User: The target is an archaeal M67 family peptidase: MRVSGKLVKKMVEHAREKAEEEEVCGIILGKNNRALMVMRATNTSENPEYIYSMSARDIIRASDTAEELGYEVIGFYHSHPCGSPVPSGIDVARATWDGAYYIILNLKGNIKAWRWQENKKRFSEEKLIIE

The starting nanobody, numbered sequentially along its chain, is: QVQLVESGGGLVQAGGSLRLSCAASGAPISGILATWFRQAPGKEREFVAAVFGGTGATTYLPSVKGRFTISRDNAKNTVYLQMSSLKPEDTAVYYCGGISQSSSGAFGLKRYWGQGTQVTVSS

Folding the sequences together gives this model.
Amino acid sequence: MRVSGKLVKKMVEHAREKAEEEEVCGIILGKNNRALMVMRATNTSENPEYIYSMSARDIIRASDTAEELGYEVIGFYHSHPCGSPVPSGIDVARATWDGAYYIILNLKGNIKAWRWQENKKRFSEEKLIIE
Amino acid sequence: QVQLVESGGGLVQAGGSLRLSCAASGAPISGILATWFRQAPGKEREFVAAVFGGTGATTYLPSVKGRFTISRDNAKNTVYLQMSSLKPEDTAVYYCGGISQSSSGAFGLKRYWGQGTQVTVSS
């Protein structure tokens, strides 16, 4: 997955606004394996310090924006404020979009990309190219 | 290719009820974020309701919450909008919409629309 340093900075800034209090989440727009835009989403989880949940309204808004710009929704991001950029057991239990890109980051700016494999019920690490 | 076909529109008196149906083809409804939108004459298209395919979680426009219910039947590959306590301001063309992942190589979400069904609520 290819992502600009500017977009990485936007995701890190979003995560730092909530600091250690909760996971943030957002939606990645782009083409193929290239991220071109990120959109913040509201974490609607009942336990936002440990998990994230994304509303239908945020997904709909991102899909409309992608259509206007000639992009697609290609993935999602969320933060692990006190953890590593590795999927948790809860991330595995809650993943839904087969083949989607998932970016996980922490407050130190450590960042990794993953793909959800629905048939195997696991994330596979993707090469993240920051350009 | 996902295709969505609405049915069940018509004329109904204020206070009445109507059930809209949206038959999906090209993908299981369980893998689609299914939506209803409406557009009244001279107004922009307005979100009404959504249901997540996997979790069944629902979201409603505040002005219809408690009056409208979105549901699905996975066996019939169909999404429903049960409308009750209808008001003249509910008069619009109702569109079934969907957000589904692409089936080709790279992942992407794509938006799909039905043709619309007219709902008219008389006073």

Advisor: Every structure and change in binding described here is a prediction, not a measurement.

User: What does I99F/R111K in the nanobody do to binding?

Advisor: It weakens predicted binding. In the binder's CDR3, Phe99 keeps isoleucine's contacts with target Ile60 and Ser63 but loses Ile59. Lys111 retains arginine's salt bridge to target Asp64 and adds Glu67. The ring may fit less well, though either substitution could be responsible. The starting design remains the incumbent.

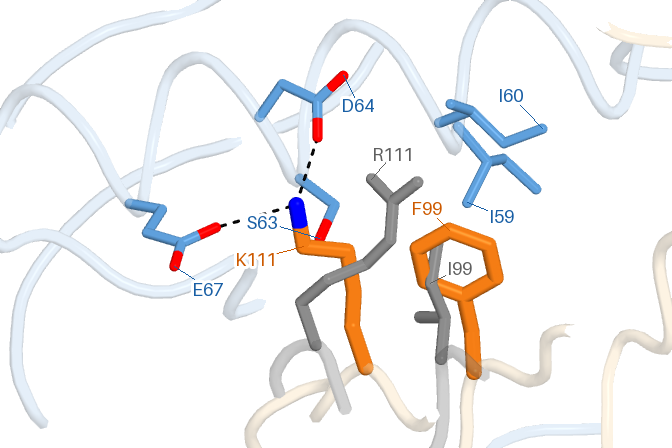
I99F/R111K, with old side chains in gray, new ones in orange, and target Ile59, Ile60, Ser63, Asp64 and Glu67 in blue. Only one of the repeated predictions is pictured each time, with dashes for its possible hydrogen bonds; the text follows the consensus of the predictions, so the two can differ.

User: Tell me if L33I/F107Y compromises binding.

Advisor: Yes, modelled binding is compromised. In CDR1, Ile33 keeps target Ile59 but trades Ala56 for Trp97. In CDR3, Phe107 lies against target Ile74, Trp97, Gly99 and Ala100, whereas Tyr107 moves to Asn32, Tyr101 and Arg115. Its hydroxyl may suit the original, largely nonpolar patch poorly.

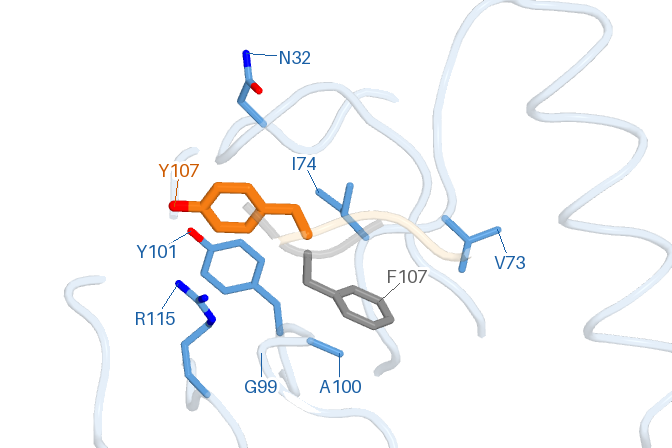
F107Y with target Asn32, Ile74, Gly99, Ala100, Tyr101 and Arg115.

User: Is the F52Y/F107L variant a stronger or weaker binder than the incumbent?

Advisor: Neither; it is predicted to be about on par, so the incumbent stays. In CDR2, Tyr52 leaves target Ala56 and Ile59 to hydrogen-bond with Thr96 and Trp97. Leu107 keeps target Ile74 but otherwise shifts to Asn32 and Tyr101. Binder Ser104 and Gly105 gain hydrogen bonds to target Asp98, so polar gains may offset lost packing.

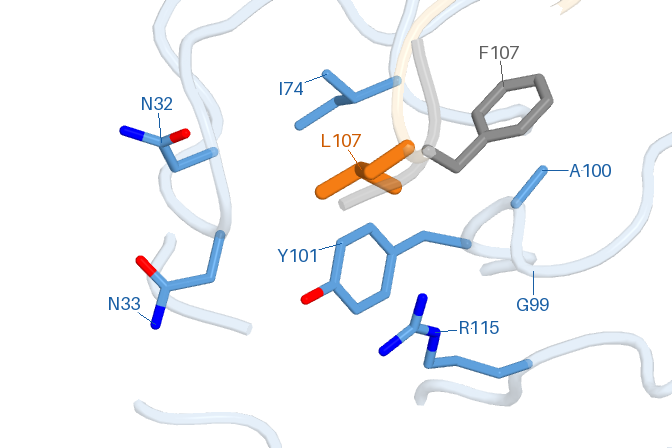
F107L with target Asn32, Ile74, Gly99, Ala100 and Tyr101.

User: If F52M/S103R were made, would binding suffer?

Advisor: No, it is expected to improve, and this variant becomes the incumbent. Met52 touches target Ala56 and Ile59 as phenylalanine does, while CDR3's Arg103, like serine, has no steady partner. Flexible methionine might fit the helix more comfortably, but the contacts do not explain the gain.

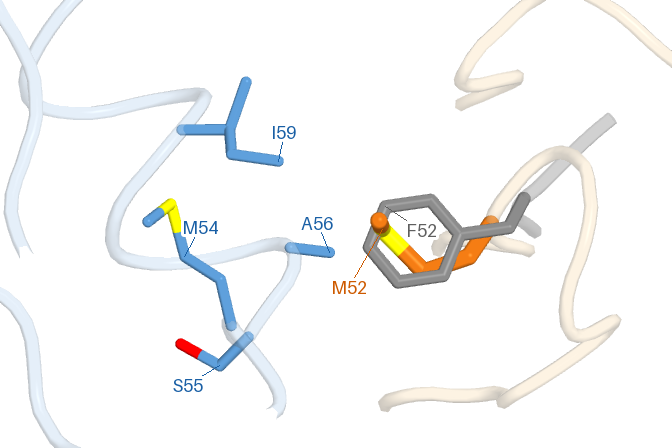
F52M beside target Met54, Ser55, Ala56 and Ile59.

User: Is binding gained or reduced with L33Y/I99K/F107Q?

Advisor: Greatly reduced, by prediction, and no reliable pose emerges. In the incumbent, Leu33 and Ile99 cover target Ile59 and Ile60, while Phe107 covers the patch around target Ile74. Introducing polar or charged groups at all these sites plausibly disrupts the hydrophobic center of the interface.

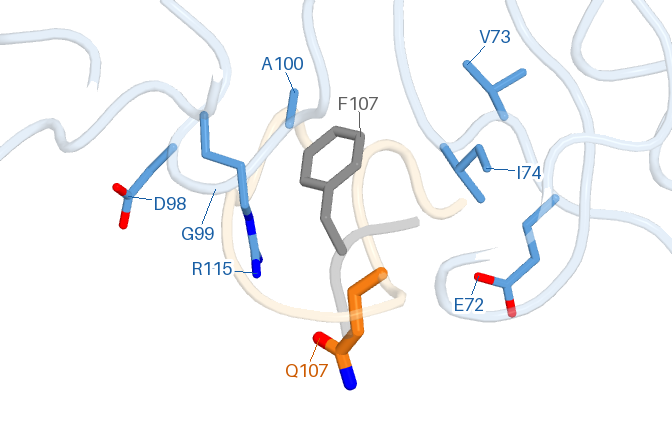
F107Q laid onto the incumbent's pose, near target Ile74, Gly99 and Ala100.

User: What does S100G/R111V do to binding?

Advisor: It weakens computed binding. Val111 rests against target Ile60 but cannot replace arginine's salt bridge to Asp64. Gly100 only grazes target Trp97, where serine has no steady contact. Binder Leu33, Phe47 and Met52 also lose some helix packing. The missing charge or a looser CDR3 could be the cause.

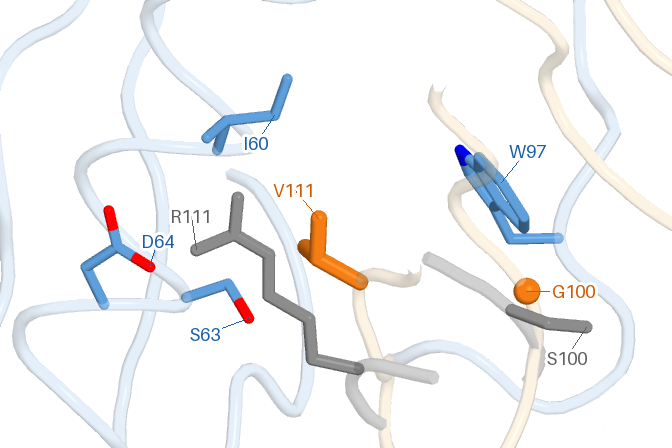
S100G/R111V with target Ile60, Ser63, Asp64 and Trp97.

User: Tell me if G54I/Q101S compromises binding.

Advisor: It doesn't; predicted binding strengthens, and both substitutions carry forward. CDR2's Ile54 packs against target Thr96, which glycine hardly reaches. CDR3's smaller Ser101 gives up glutamine's packing but keeps the hydrogen bond to the target's Asp98 backbone. Binder Arg103 and Lys110 gain salt bridges to target Asp98 and Glu72, respectively. These additions may outweigh the packing lost.

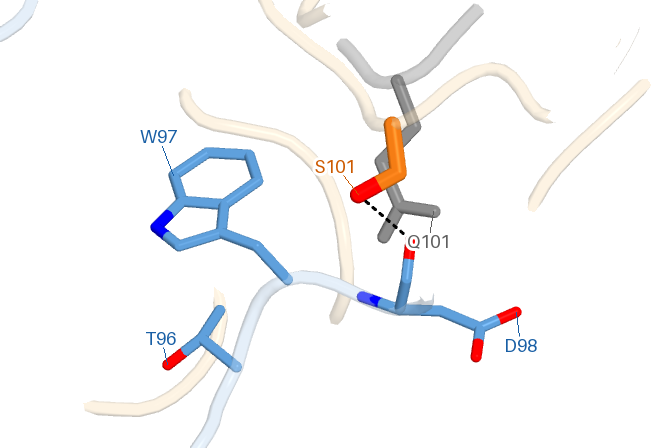
Q101S beside target Thr96, Trp97 and Asp98.

User: Is I54N/R103V/L109H a stronger or weaker binder than the incumbent?

Advisor: Much weaker, as modelled. Asn54 still touches target Thr96, but Val103 forfeits the bridge to target Asp98. CDR3's His109 keeps leucine's backbone hydrogen bond to target Val73 and its packing, adding Ala100, while binder Phe107 loses target Ile74 and Gly99. Lost charge pairing and a polar ring in nonpolar surroundings may both contribute.

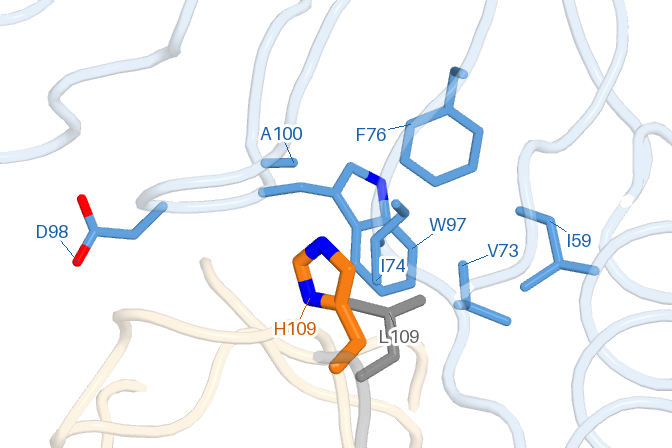
L109H among target Val73, Ile74, Phe76, Trp97 and Ala100.

User: If G31F/G108W were made, would binding suffer?

Advisor: Yes, it is predicted to suffer badly. Both glycines only skim the target. CDR1's Phe31 finds no lasting partner, and CDR3's Trp108 leans on target Glu72. Despite added packing elsewhere, binder Ser101 and Arg103 lose their links to target Asp98, suggesting that the bulk displaces CDR3.

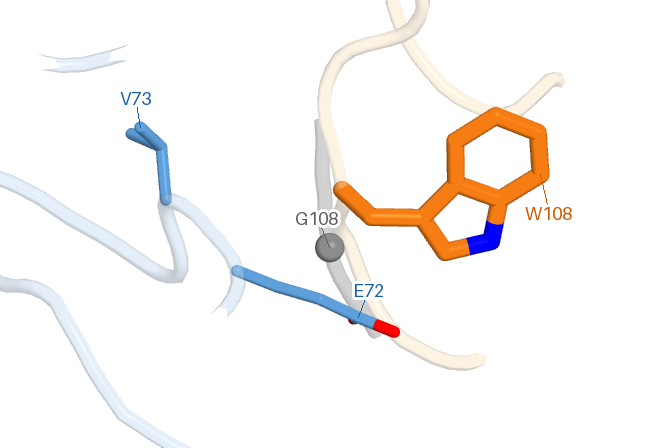
G108W beside target Glu72 and Val73.

User: Is binding gained or reduced with A50M/L109F?

Advisor: Sharply reduced in the prediction. CDR2's Met50 presses on target Ala56, which alanine only brushes. Phe109 keeps leucine's contacts and adds target Phe76. However, binder Leu33 and Met52 lose target Ala56, and binder Ile99 loses target Trp97. The larger side chains may crowd out their neighbors.

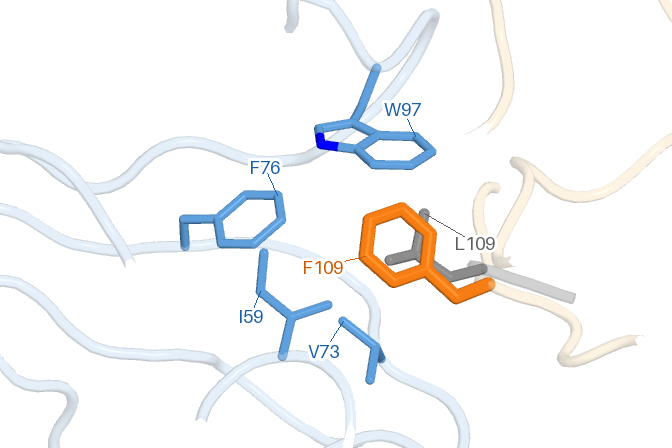
L109F among target Ile59, Val73, Phe76 and Trp97.

User: What does A50L/I99V/F107M do to binding?

Advisor: It greatly weakens modelled binding. Leu50 gains packing on target Ala56 and Arg57, but the shorter Val99 scarcely reaches target Ile60 and Trp97. Met107 leaves the target's Ile74 patch for Asn32, Asn33, Tyr101 and Arg115, and binder Arg103 loses its salt bridge. Poorer central packing is a plausible cause.

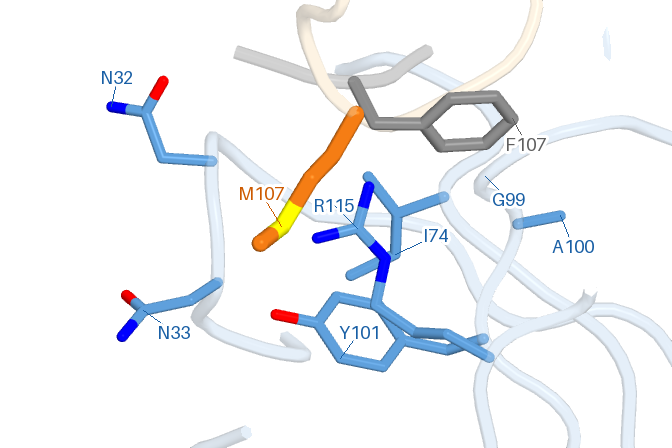
F107M with target Asn32, Asn33, Ile74, Tyr101 and Arg115.

User: Tell me if L33N/R103K/A106L compromises binding.

Advisor: Yes, severely, according to the prediction, which cannot place this variant with confidence. In the incumbent, Leu33 covers target Ala56 and Ile59, Arg103 pairs with target Asp98, and Ala106 touches target Asn32. Polar asparagine seems ill suited to the hydrophobic helix face, but this round does not isolate it.

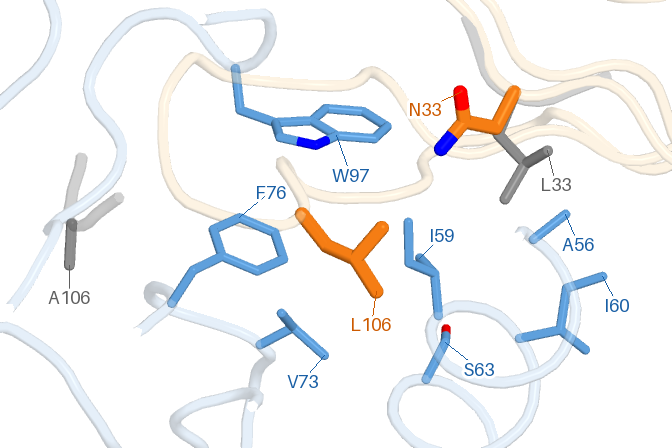
L33N/A106L laid onto the incumbent's pose, with target Ala56, Ile59, Ile60 and Trp97.

User: Is T35Y/I99V/L109I a stronger or weaker binder than the incumbent?

Advisor: It is computed to be far weaker. CDR1's Tyr35 touches target Ile60 as threonine does, while Val99 loses that residue and keeps target Trp97. Ile109 preserves leucine's contacts and adds target Phe76. These modest changes do not readily explain so large a drop.

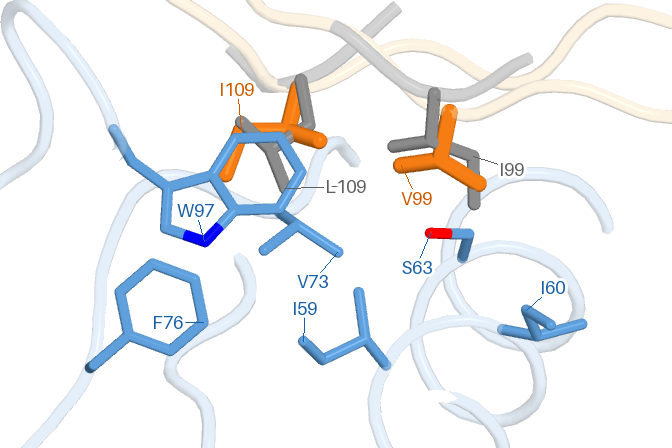
I99V/L109I with target Ile60, Val73, Phe76 and Trp97.

User: If G31D/T35I/A50R were made, would binding suffer?

Advisor: Yes, a large loss is expected, with no trustworthy pose to inspect. The incumbent's Gly31 grazes target Trp97, and its Thr35 and Ala50 sit by target Ile60. Long, charged Arg50 may lack room, consistent with the rounds containing methionine or leucine there.

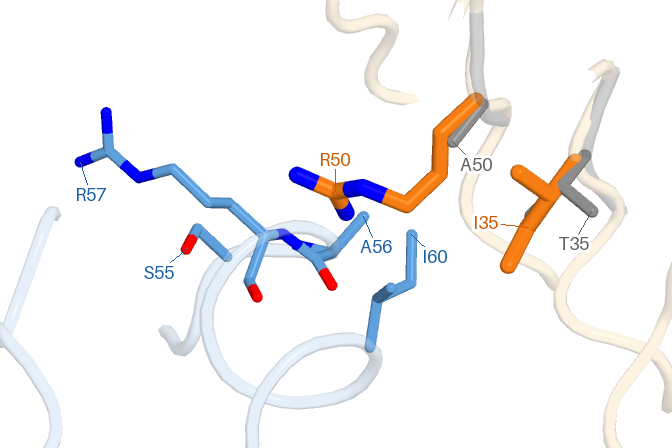
T35I/A50R laid onto the incumbent's pose, with target Ala56, Arg57 and Ile60.

User: Is binding gained or reduced with S101E/G108L?

Advisor: Predicted binding is much reduced. Glu101 touches target Trp97 but loses serine's hydrogen bond to the backbone of Asp98, itself acidic. Unlike glycine, Leu108 packs against target Val73, Ile74, Trp97 and Ala100. The pose shifts and binder Phe107 loses target Ile74, suggesting that leucine competes for its place.

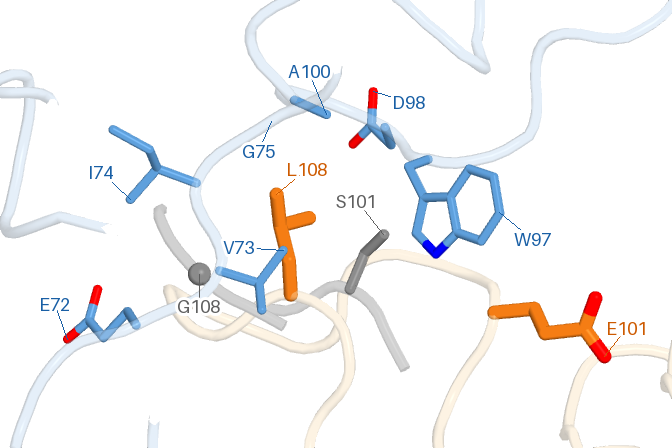
S101E/G108L with target Val73, Ile74, Trp97, Asp98 and Ala100.

User: What does S30D/G31K/S100A do to binding?

Advisor: It strengthens predicted binding, giving a new incumbent. Where glycine only skims target Trp97, Lys31 lies against Thr96 and forms a salt bridge with Glu118. Asp30 and Ala100 make only glancing contact. The new charge pair is the likeliest contributor, although binder Lys31 and Arg103 sit near like charges, target Lys121 and Arg115 respectively.

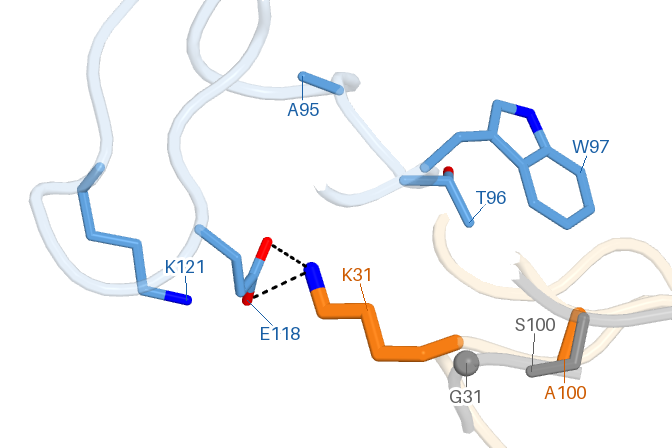
G31K/S100A with target Thr96, Trp97, Glu118 and Lys121.

User: Tell me if S101Y/R103L compromises binding.

Advisor: Yes, computed binding is compromised. Binder Tyr101 moves its hydrogen bond from the target's Asp98 backbone to that of Ile74 and covers the surrounding patch, while binder Phe107 loses target Ile74 and Gly99. Leu103 touches target Gly99 but gives up the salt bridge. The new packing seems merely to replace the old, at the cost of the Asp98 links.

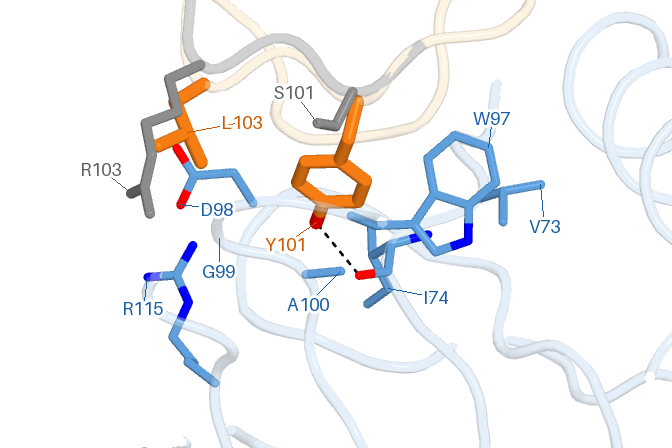
S101Y/R103L with target Ile74, Trp97, Asp98, Gly99 and Ala100.

User: Is L33Y/S101R a stronger or weaker binder than the incumbent?

Advisor: Far weaker in the model. Tyr33 keeps target Ile59 but leaves Ala56 and hydrogen-bonds to Trp97. Arg101 preserves serine's contacts. Binder Lys31 loses target Thr96 and Glu118, so the added bulk may pull CDR1 out of position.

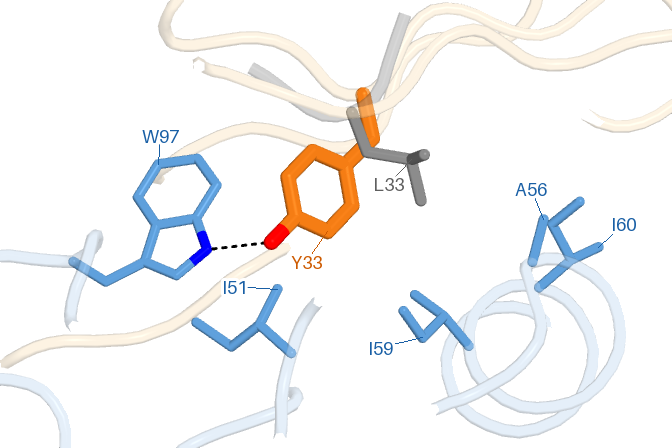
L33Y with target Ala56, Ile59, Ile60 and Trp97.

User: Which design is best overall?

Advisor: The incumbent carrying S30D/G31K/F52M/G54I/S100A/Q101S/S103R is predicted to bind far better than the start, with a confidently modelled interface: QVQLVESGGGLVQAGGSLRLSCAASGAPIDKILATWFRQAPGKEREFVAAVMGITGATTYLPSVKGRFTISRDNAKNTVYLQMSSLKPEDTAVYYCGGIASSRSGAFGLKRYWGQGTQVTVSS

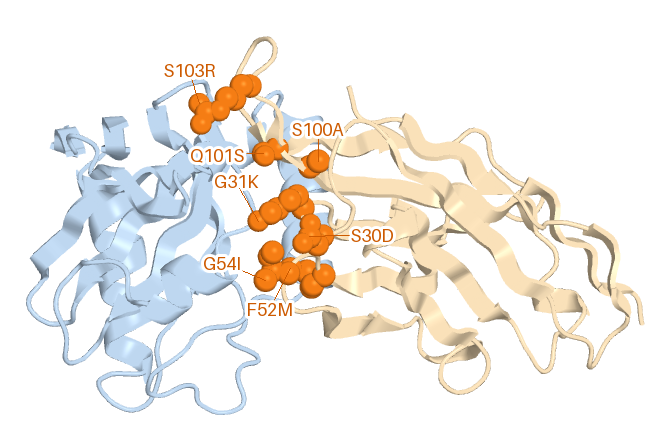
The final complex, with the target pale blue, the binder pale orange, and side chains that differ from the start as orange spheres.

User: What does this target want from a binder?

Advisor: The predictions favor a closely fitted hydrophobic center. Binder Leu33, Phe47, Met52 and Ile99 cover the target helix around Ala56, Ile59 and Ile60. Binder Phe107 occupies the target's Ile74 patch, while Leu109 pairs with the target's Val73 backbone and packs against Phe76 and Trp97. Binder Ile54 adds nonpolar contact with target Thr96.

Around that center, they favor positive side chains facing acids: binder Lys31, Arg103, Lys110 and Arg111 pair with target Glu118, Asp98, Glu72 and Asp64, respectively. A small polar residue at binder position 101 suffices to hold the target's Asp98 backbone.

Because substitutions come in groups, individual preferences remain inferences. Still, the predictions argue against enlarging binder Ala50 or Gly108, shortening Ile99, putting polar groups at 33, 107 or 109, and removing the charge at 103 or 111. They favor additions at the rim over extra bulk that displaces existing contacts.